# A minibinder against a bacterial c-type cytochrome

The starting design is a 64-residue minibinder, made of two helices with loops between and after them. It has no confidently predicted pose on its target, a bacterial c-type cytochrome, so we cannot say where it sits.

Target sequence: MASSGQASPTPASSAALIAEGEKLARSAGCLSCHTTNGRPLTGPTWKGLYGKTVELTNGQKVKADDNYIRQSILEPQSQVVKGYNPIMPSYQGRLSDDQIKAIIAYIKSLK

Starting binder: QVTTKDIEFLTRLIIRVGELLYDNEKDPEIAREARRTIRILQRMMFAALEEIAKRNGQAFPIAQ

This is the structural model for those sequences.
């Protein structure tokens, strides 16, 4: 049991959100294309993704922030990363906003 | 019939074949077969995702 002077944060809620995100990433099939170990597969690795500048097939360079990741999940054809095929399925109507937030939290935790 | 546990199993298989791919990248026959296997498993996984979404009103259940 940790009882430090910084117990006012709710680390269980952050850790619980990350754990929910990991479960969703597995049950929704995200990890079949996105690795967490730095080795790309069909899609780019999630390791170290958050905050990176990614180049899209249309030549645009965008920061992989919350909005980028959400847009990729809901409208994957609108943001295709250069060097990858546009085969990611749309999760529009299949994941709630809260579930997407959990997945983003998990991605952010993968340094 | 298909469940999120099947999605998780297929994902674990794809991850293992991906490790095989990287461990054998220098052998073009093994690498090509691993890539083909991954694509086949992903297509099966996408079909299963569609069936689960249809049964559950398009929301993915969270395991308890």

Every structure and every verdict on binding here comes from computation, with no experiment behind it. Each mutant is built from the working design, meaning the best so far, and compared with it. Edits are always to the binder.

## 1. Positions 8, 12 and 63

With alanine in place of Glu8, aspartate in place of Arg12 and proline in place of Ala63, the mutant comes out ahead in the prediction. A defined pose appears. On the first helix, Ala8 packs against the target's Arg26, and Asp12 forms a salt bridge with that same arginine. In the binder's tail, Pro63 rests on the target's Ile87.

Reversing the charge at position 12 plausibly turns repulsion from Arg26 into attraction, and the proline ring offers isoleucine a nonpolar partner. The three edits arrive together, so none can claim the credit. All enter the working design.

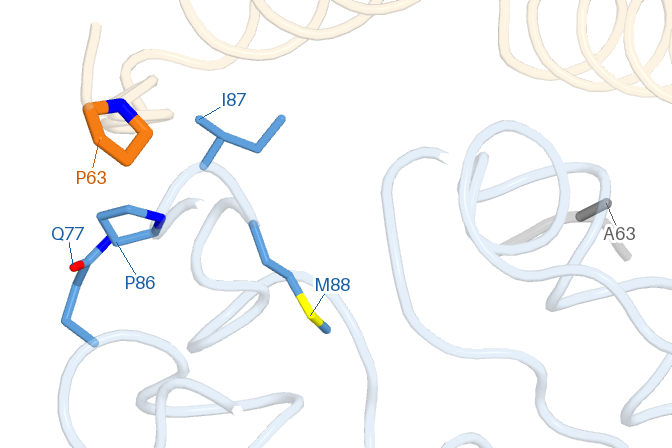
Proline in place of Ala63 near the target's Pro86, Ile87 and Met88, with the old binder laid onto the new pose, the old side chain gray, the new one orange and target residues blue. In every panel, a dashed line is a polar contact in that particular model; only those that persist from model to model count as bonds in the text.

## 2. Positions 22 and 60

Isoleucine in place of Tyr22, together with glutamine in place of Phe60, is predicted to bind worse. Tyr22, on the first helix, had packed against the target's Arg39, while Phe60 in the tail lay against the target's Pro89, Tyr91 and Arg94. The mutant has no dependable pose. Both edits remove a flat aromatic ring suited to such neighbors, and either could be responsible. Neither is kept.

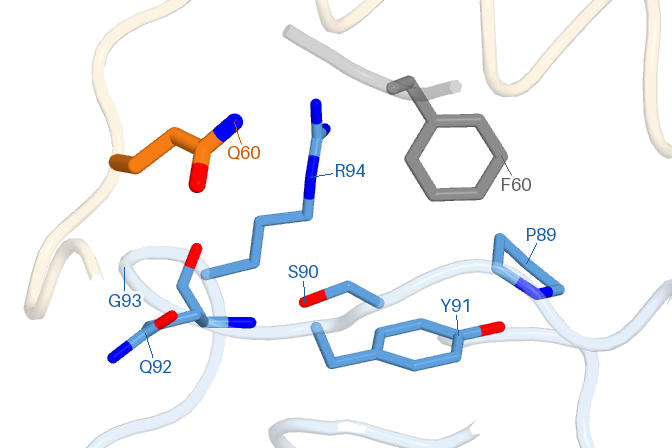
Glutamine in place of Phe60 near the target's Pro89, Tyr91 and Arg94, with the mutant laid onto the earlier pose.

## 3. Position 45

Alanine in place of Met45 leaves the prediction about level. From the second helix, methionine had reached the target's Gly29 and Ser32. The shorter alanine makes no lasting contact, and the binder's Thr11 also stops packing on Ser32. These contacts apparently add little in this design, and the working design retains methionine.

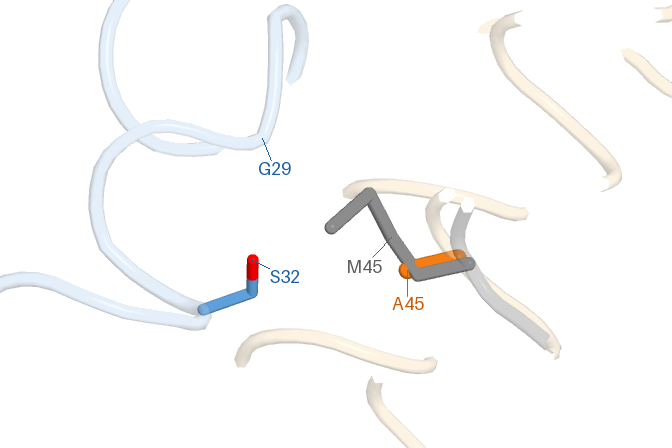
Alanine in place of Met45, with the target's Gly29 and Ser32.

## 4. Positions 14 and 59

This mutant has threonine in place of Ile14 and glutamine in place of Ala59, and it comes out far ahead in the prediction. On the first helix, Thr14 packs against the target's Ser32 just as isoleucine did. In the tail, the backbone hydrogen bond from position 59 to the target's Arg94 drops out, leaving Gln59 without a steady partner, while the binder's Ile62 gains packing on the target's Pro89.

A smaller, more polar side chain may suit the neighboring serine, but the contacts do not explain so large a gain. Both edits are carried forward, their separate contributions unknown.

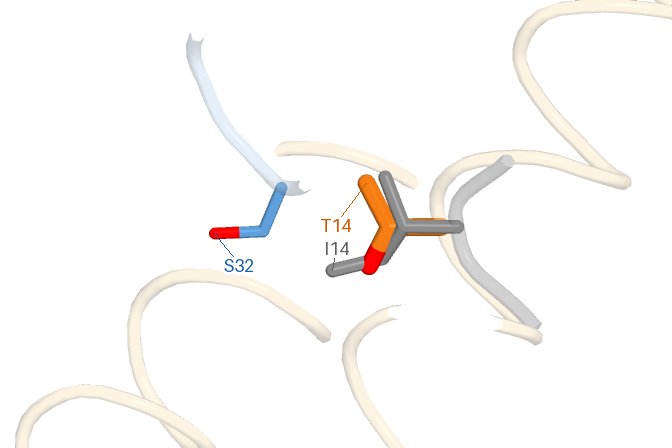
Threonine in place of Ile14, beside the target's Ser32.

## 5. Positions 8 and 25

With tryptophan in place of Ala8 and isoleucine in place of Glu25, predicted binding is far worse. The model no longer settles on a pose. Ala8 had sat against the target's Arg26, where a bulky tryptophan may not fit. Glu25, in the loop between the helices, had formed a salt bridge with the target's Arg39, which uncharged isoleucine cannot do. Either could account for the loss, and both are dropped.

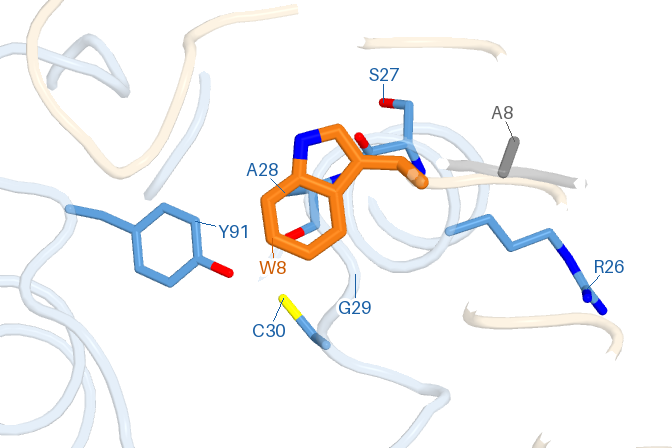
Tryptophan in place of Ala8 near the target's Arg26, Ser27 and Ala28, with the mutant laid onto the earlier pose.

## 6. Position 45

Alanine in place of Met45, now tested alongside Thr14 and Gln59, falls behind in the prediction. Methionine's packing on the target's Gly29 gives way to a glancing touch on its Ser32. Elsewhere, the binder's Ile7 leaves the target's Ala28, and Ile62 leaves the target's Pro89.

The same edit made little difference in mutant 3, so a side chain's value can depend on the design around it. Here the long methionine may help seat the whole binder, and it stays.

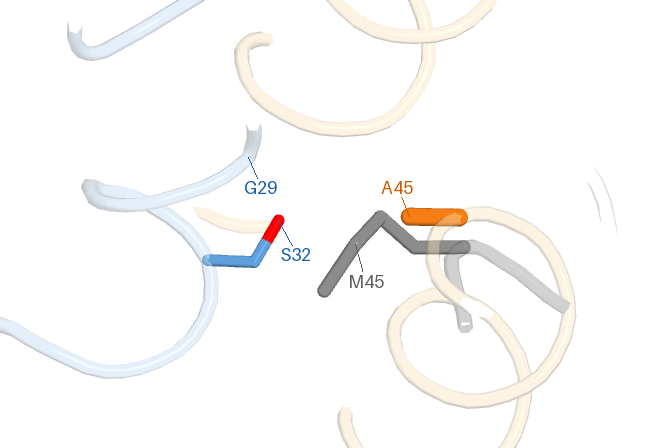
Alanine in place of Met45, near the target's Gly29 and Ser32.

## 7. Positions 22, 25 and 53

Phenylalanine in place of Tyr22, aspartate in place of Glu25 and isoleucine in place of Ala53 together leave predicted binding essentially unchanged. Phe22 keeps the packing on the target's Arg39 and adds its Thr35. Asp25, though shorter than glutamate, preserves the salt bridge to Arg39. On the second helix, Ile53 packs on the target's Arg94, which alanine only grazed.

Nearby contacts rearrange. The binder's Leu49 gains packing on the target's Tyr91, and Gln59 takes over from Gln58 in hydrogen bonding to the backbone of the target's Gly93. The binder's Phe60 trades the target's Pro89 and Tyr91 for Ser27. Gains and losses may cancel, and the working design stays as it is.

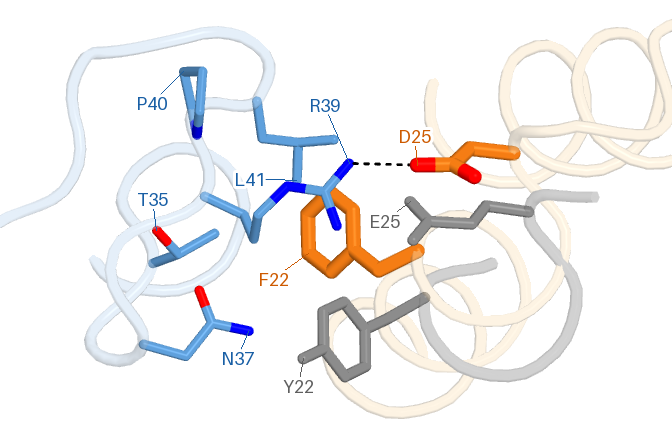
Phenylalanine in place of Tyr22 and aspartate in place of Glu25, with the target's Thr35, Arg39 and Leu41.

## 8. Position 22

On its own, phenylalanine in place of Tyr22 is predicted to bind better. The ring again packs on the target's Thr35 as well as Arg39, and in the tail the binder's Gln58 gains a hydrogen bond to the target's Arg94.

The edit removes only a hydroxyl, which may let the ring settle closer without burying a polar group. The result also suggests that the other edits in mutant 7, taken together, offset this benefit. Phe22 joins the working design.

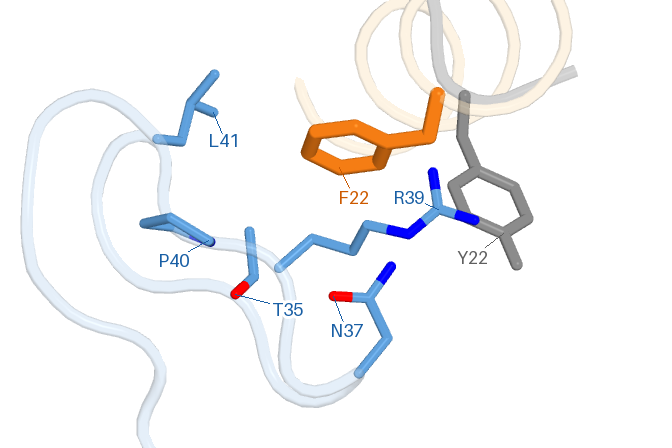
Phenylalanine in place of Tyr22, near the target's Thr35, Asn37 and Arg39.

## 9. Position 15

Glutamate in place of Ile15 comes out behind in the prediction. This first-helix position gives up packing on the target's Leu31 and forms a salt bridge with its Arg26 instead. A new salt bridge need not pay for lost hydrophobic contact: charged groups are costly to pull out of water, and Arg26 already pairs with the binder's Asp12. That is a likely reading here, and isoleucine remains.

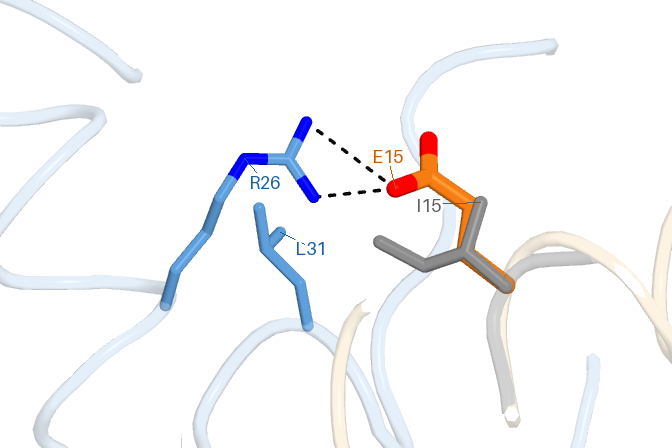
Glutamate in place of Ile15, with the target's Arg26 and Leu31.

## 10. Positions 12 and 49

A mutant with tryptophan in place of Asp12 and tyrosine in place of Leu49 is predicted to bind far worse. It has no reliable pose. Tryptophan cannot reproduce aspartate's salt bridge to the target's Arg26. Leu49, on the second helix, had only brushed the target's Ala28, Tyr91 and Arg94, but a larger, stiffer tyrosine could crowd them. The two effects cannot be separated, and neither edit is adopted.

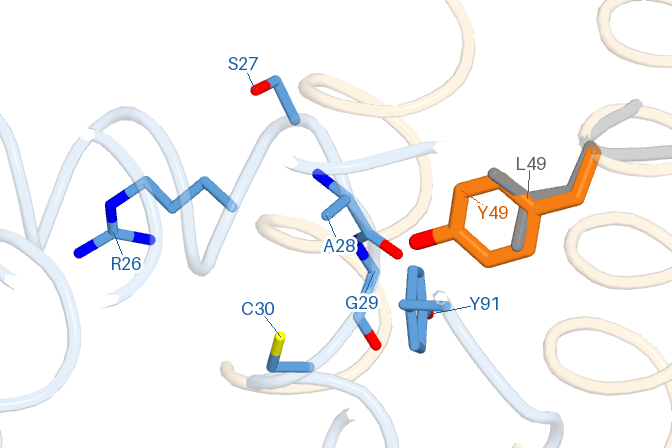
Tyrosine in place of Leu49 near the target's Ser27, Ala28 and Tyr91, with the mutant laid onto the earlier pose.

## 11. Position 58

Phenylalanine in place of Gln58 puts the mutant far behind in the prediction. The ring packs on the target's Gly93 and Arg94 but cannot make glutamine's hydrogen bond to that arginine. Further along the tail, Phe60 loses contact with the target's Pro89, and Pro63 with the target's Ile87. The polar link may therefore help position the tail as a whole. Glutamine is retained.

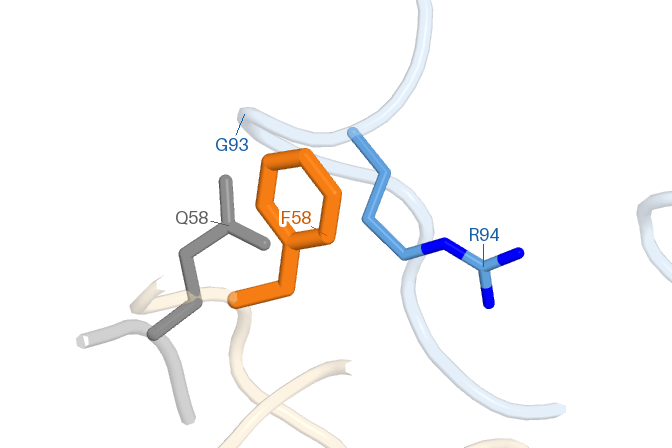
Phenylalanine in place of Gln58, with the target's Gly93 and Arg94.

## 12. Position 58

With isoleucine in place of Gln58, the prediction is far worse. The hydrogen bond to the target's Arg94 disappears, and isoleucine merely skims the target's Gln92 and Gly93. The binder's Gln42, on the second helix, also loses its packing on the target's Cys33. Two differently shaped nonpolar residues have now fared poorly here, which points to a need for hydrogen bonding. The edit is discarded.

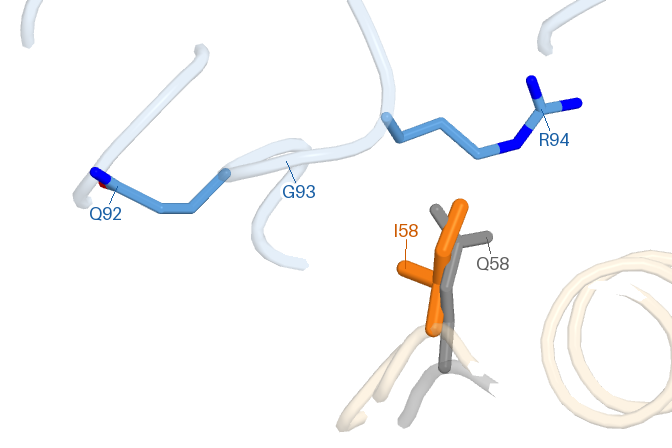
Isoleucine in place of Gln58, near the target's Gln92, Gly93 and Arg94.

## 13. Position 11

Leucine in place of Thr11 is predicted to bind far worse. Threonine does two jobs on the first helix, hydrogen bonding to the backbone of the target's Arg26 and packing on its Leu31. With leucine, no clear pose emerges. Leucine is larger and has no hydroxyl, so crowding, the missing bond or both may be the cause. Thr11 stays.

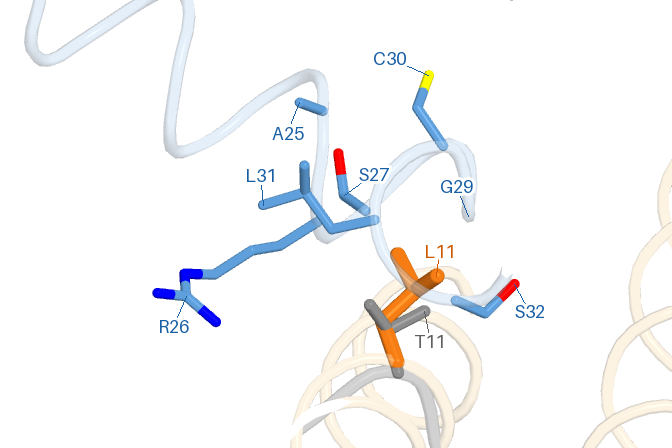
Leucine in place of Thr11 near the target's Arg26, Gly29 and Leu31, with the mutant laid onto the earlier pose.

## 14. Positions 11 and 25

Pairing alanine in place of Thr11 with aspartate in place of Glu25 leaves the mutant far behind in the prediction. The pose is again uncertain, so neither position 11's contacts with the target's Arg26 and Leu31 nor position 25's salt bridge to the target's Arg39 can be counted on.

Aspartate kept that bridge in mutant 7, so suspicion falls on alanine, though this pair cannot prove it. Unlike leucine, alanine is too small to crowd the site, but both lack threonine's hydroxyl. Neither edit goes forward.

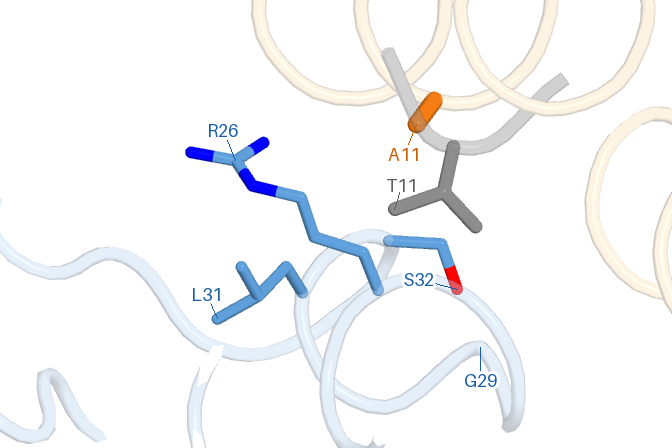
Alanine in place of Thr11, with the target's Arg26, Gly29, Leu31 and Ser32.

## 15. Position 22

Predicted binding is far worse with leucine in place of Phe22. Phenylalanine had packed on the target's Thr35 and Arg39, whereas the mutant cannot be placed with confidence. Leucine is also hydrophobic, so the missing ingredient is probably the flat ring, which can lie along an arginine side chain. That fits the workable tyrosine and the poor showing of the isoleucine in mutant 2. Phenylalanine is kept.

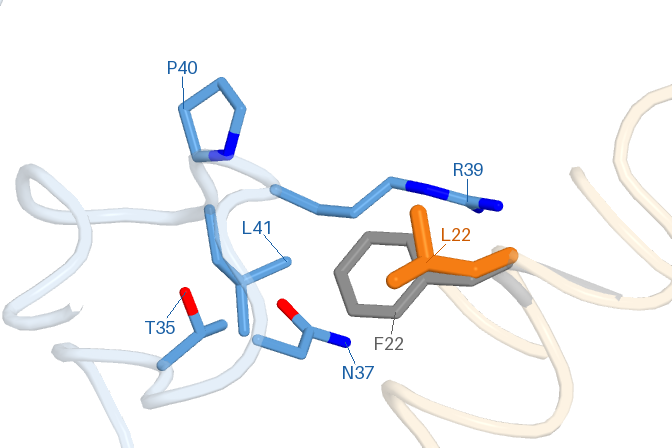
Leucine in place of Phe22 near the target's Thr35, Asn37 and Arg39, with the mutant laid onto the earlier pose.

## 16. Positions 7 and 22

Phenylalanine in place of Ile7, combined with leucine in place of Phe22, comes out far behind in the prediction. Ile7, early in the first helix, had packed on the target's Ser27 and Ala28, and Phe22 on its Thr35 and Arg39. The mutant lacks a settled pose. Since Leu22 alone has that effect, we learn only that Phe7 does not rescue it. Both edits are set aside.

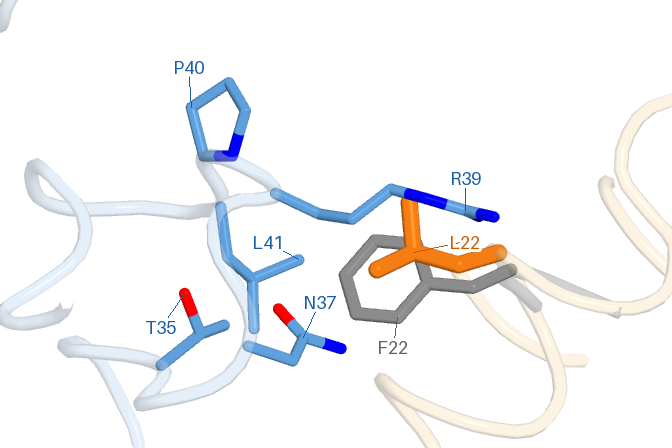
Leucine in place of Phe22 beside the target's Thr35, Arg39 and Pro40, with the mutant laid onto the earlier pose.

## 17. Position 55

Glutamine in place of Arg55 is predicted to bind better. Neither side chain, at the end of the second helix, holds a steady contact with the target, so the contacts offer no explanation. Removing a positive charge might ease the approach to an arginine-bearing surface, but that is conjecture. The edit is kept.

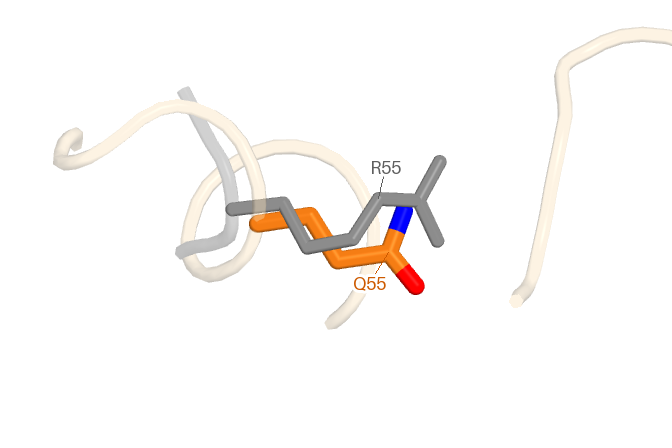
Glutamine in place of Arg55, with no target residue close enough to be drawn.

## The resulting design

Mutant 17 is the best overall. It carries Ala8, Asp12, Thr14, Phe22, Gln55, Gln59 and Pro63, has a confidently modelled interface, and is predicted to bind far better than the start.

Final binder: QVTTKDIAFLTDLTIRVGELLFDNEKDPEIAREARRTIRILQRMMFAALEEIAKQNGQQFPIPQ

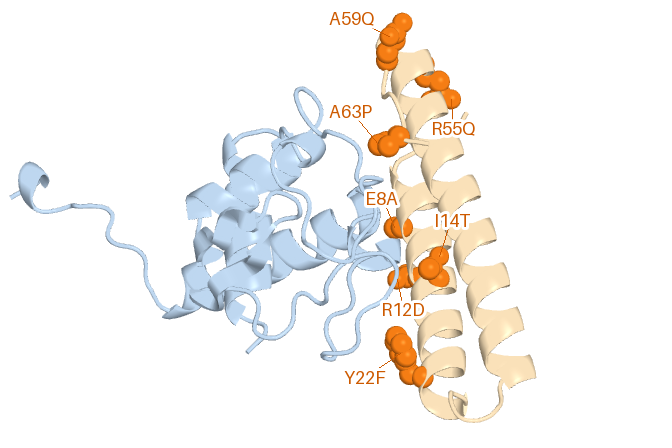
The whole final complex, with the target pale blue, the binder pale orange and side chains that differ from the start shown as orange spheres.

## What this target wants from a binder

Around the target's Arg26 and Leu31, the predictions favor a first helix with small, hydrogen-bonding threonine at position 11 and hydrophobic isoleucine at 15. Small Ala8, acidic Asp12 and Thr14 against the target's Ser32 belong to the favored arrangement, though each was tested only with other edits. At the target's Arg39, the predictions favor an aromatic ring at binder position 22, phenylalanine over tyrosine, and probably an acid at 25.

On the second helix, they favor a long methionine at 45 over the target's Gly29, and glutamine over arginine at 55, away from the interface. The final model also has the binder's Ile38 on the target's Leu41, Phe46 on its Pro89, and Gln42 hydrogen bonding to its Thr42 and Ser32 backbone, none of them tested by an edit.

In the tail, the predictions favor a hydrogen-bonding glutamine at 58 facing the target's Arg94, which the backbone of the binder's Gln59 also engages in the final model. Nonpolar Phe60, Ile62 and Pro63 gather around the target's Pro89.

The predictions argue against nonpolar replacements at binder positions 11 and 58, an aliphatic side chain at 22, and trading the packing at 15 for a charge. Bulky aromatics at 8, 12 and 49 also look risky, although that evidence comes only from paired edits.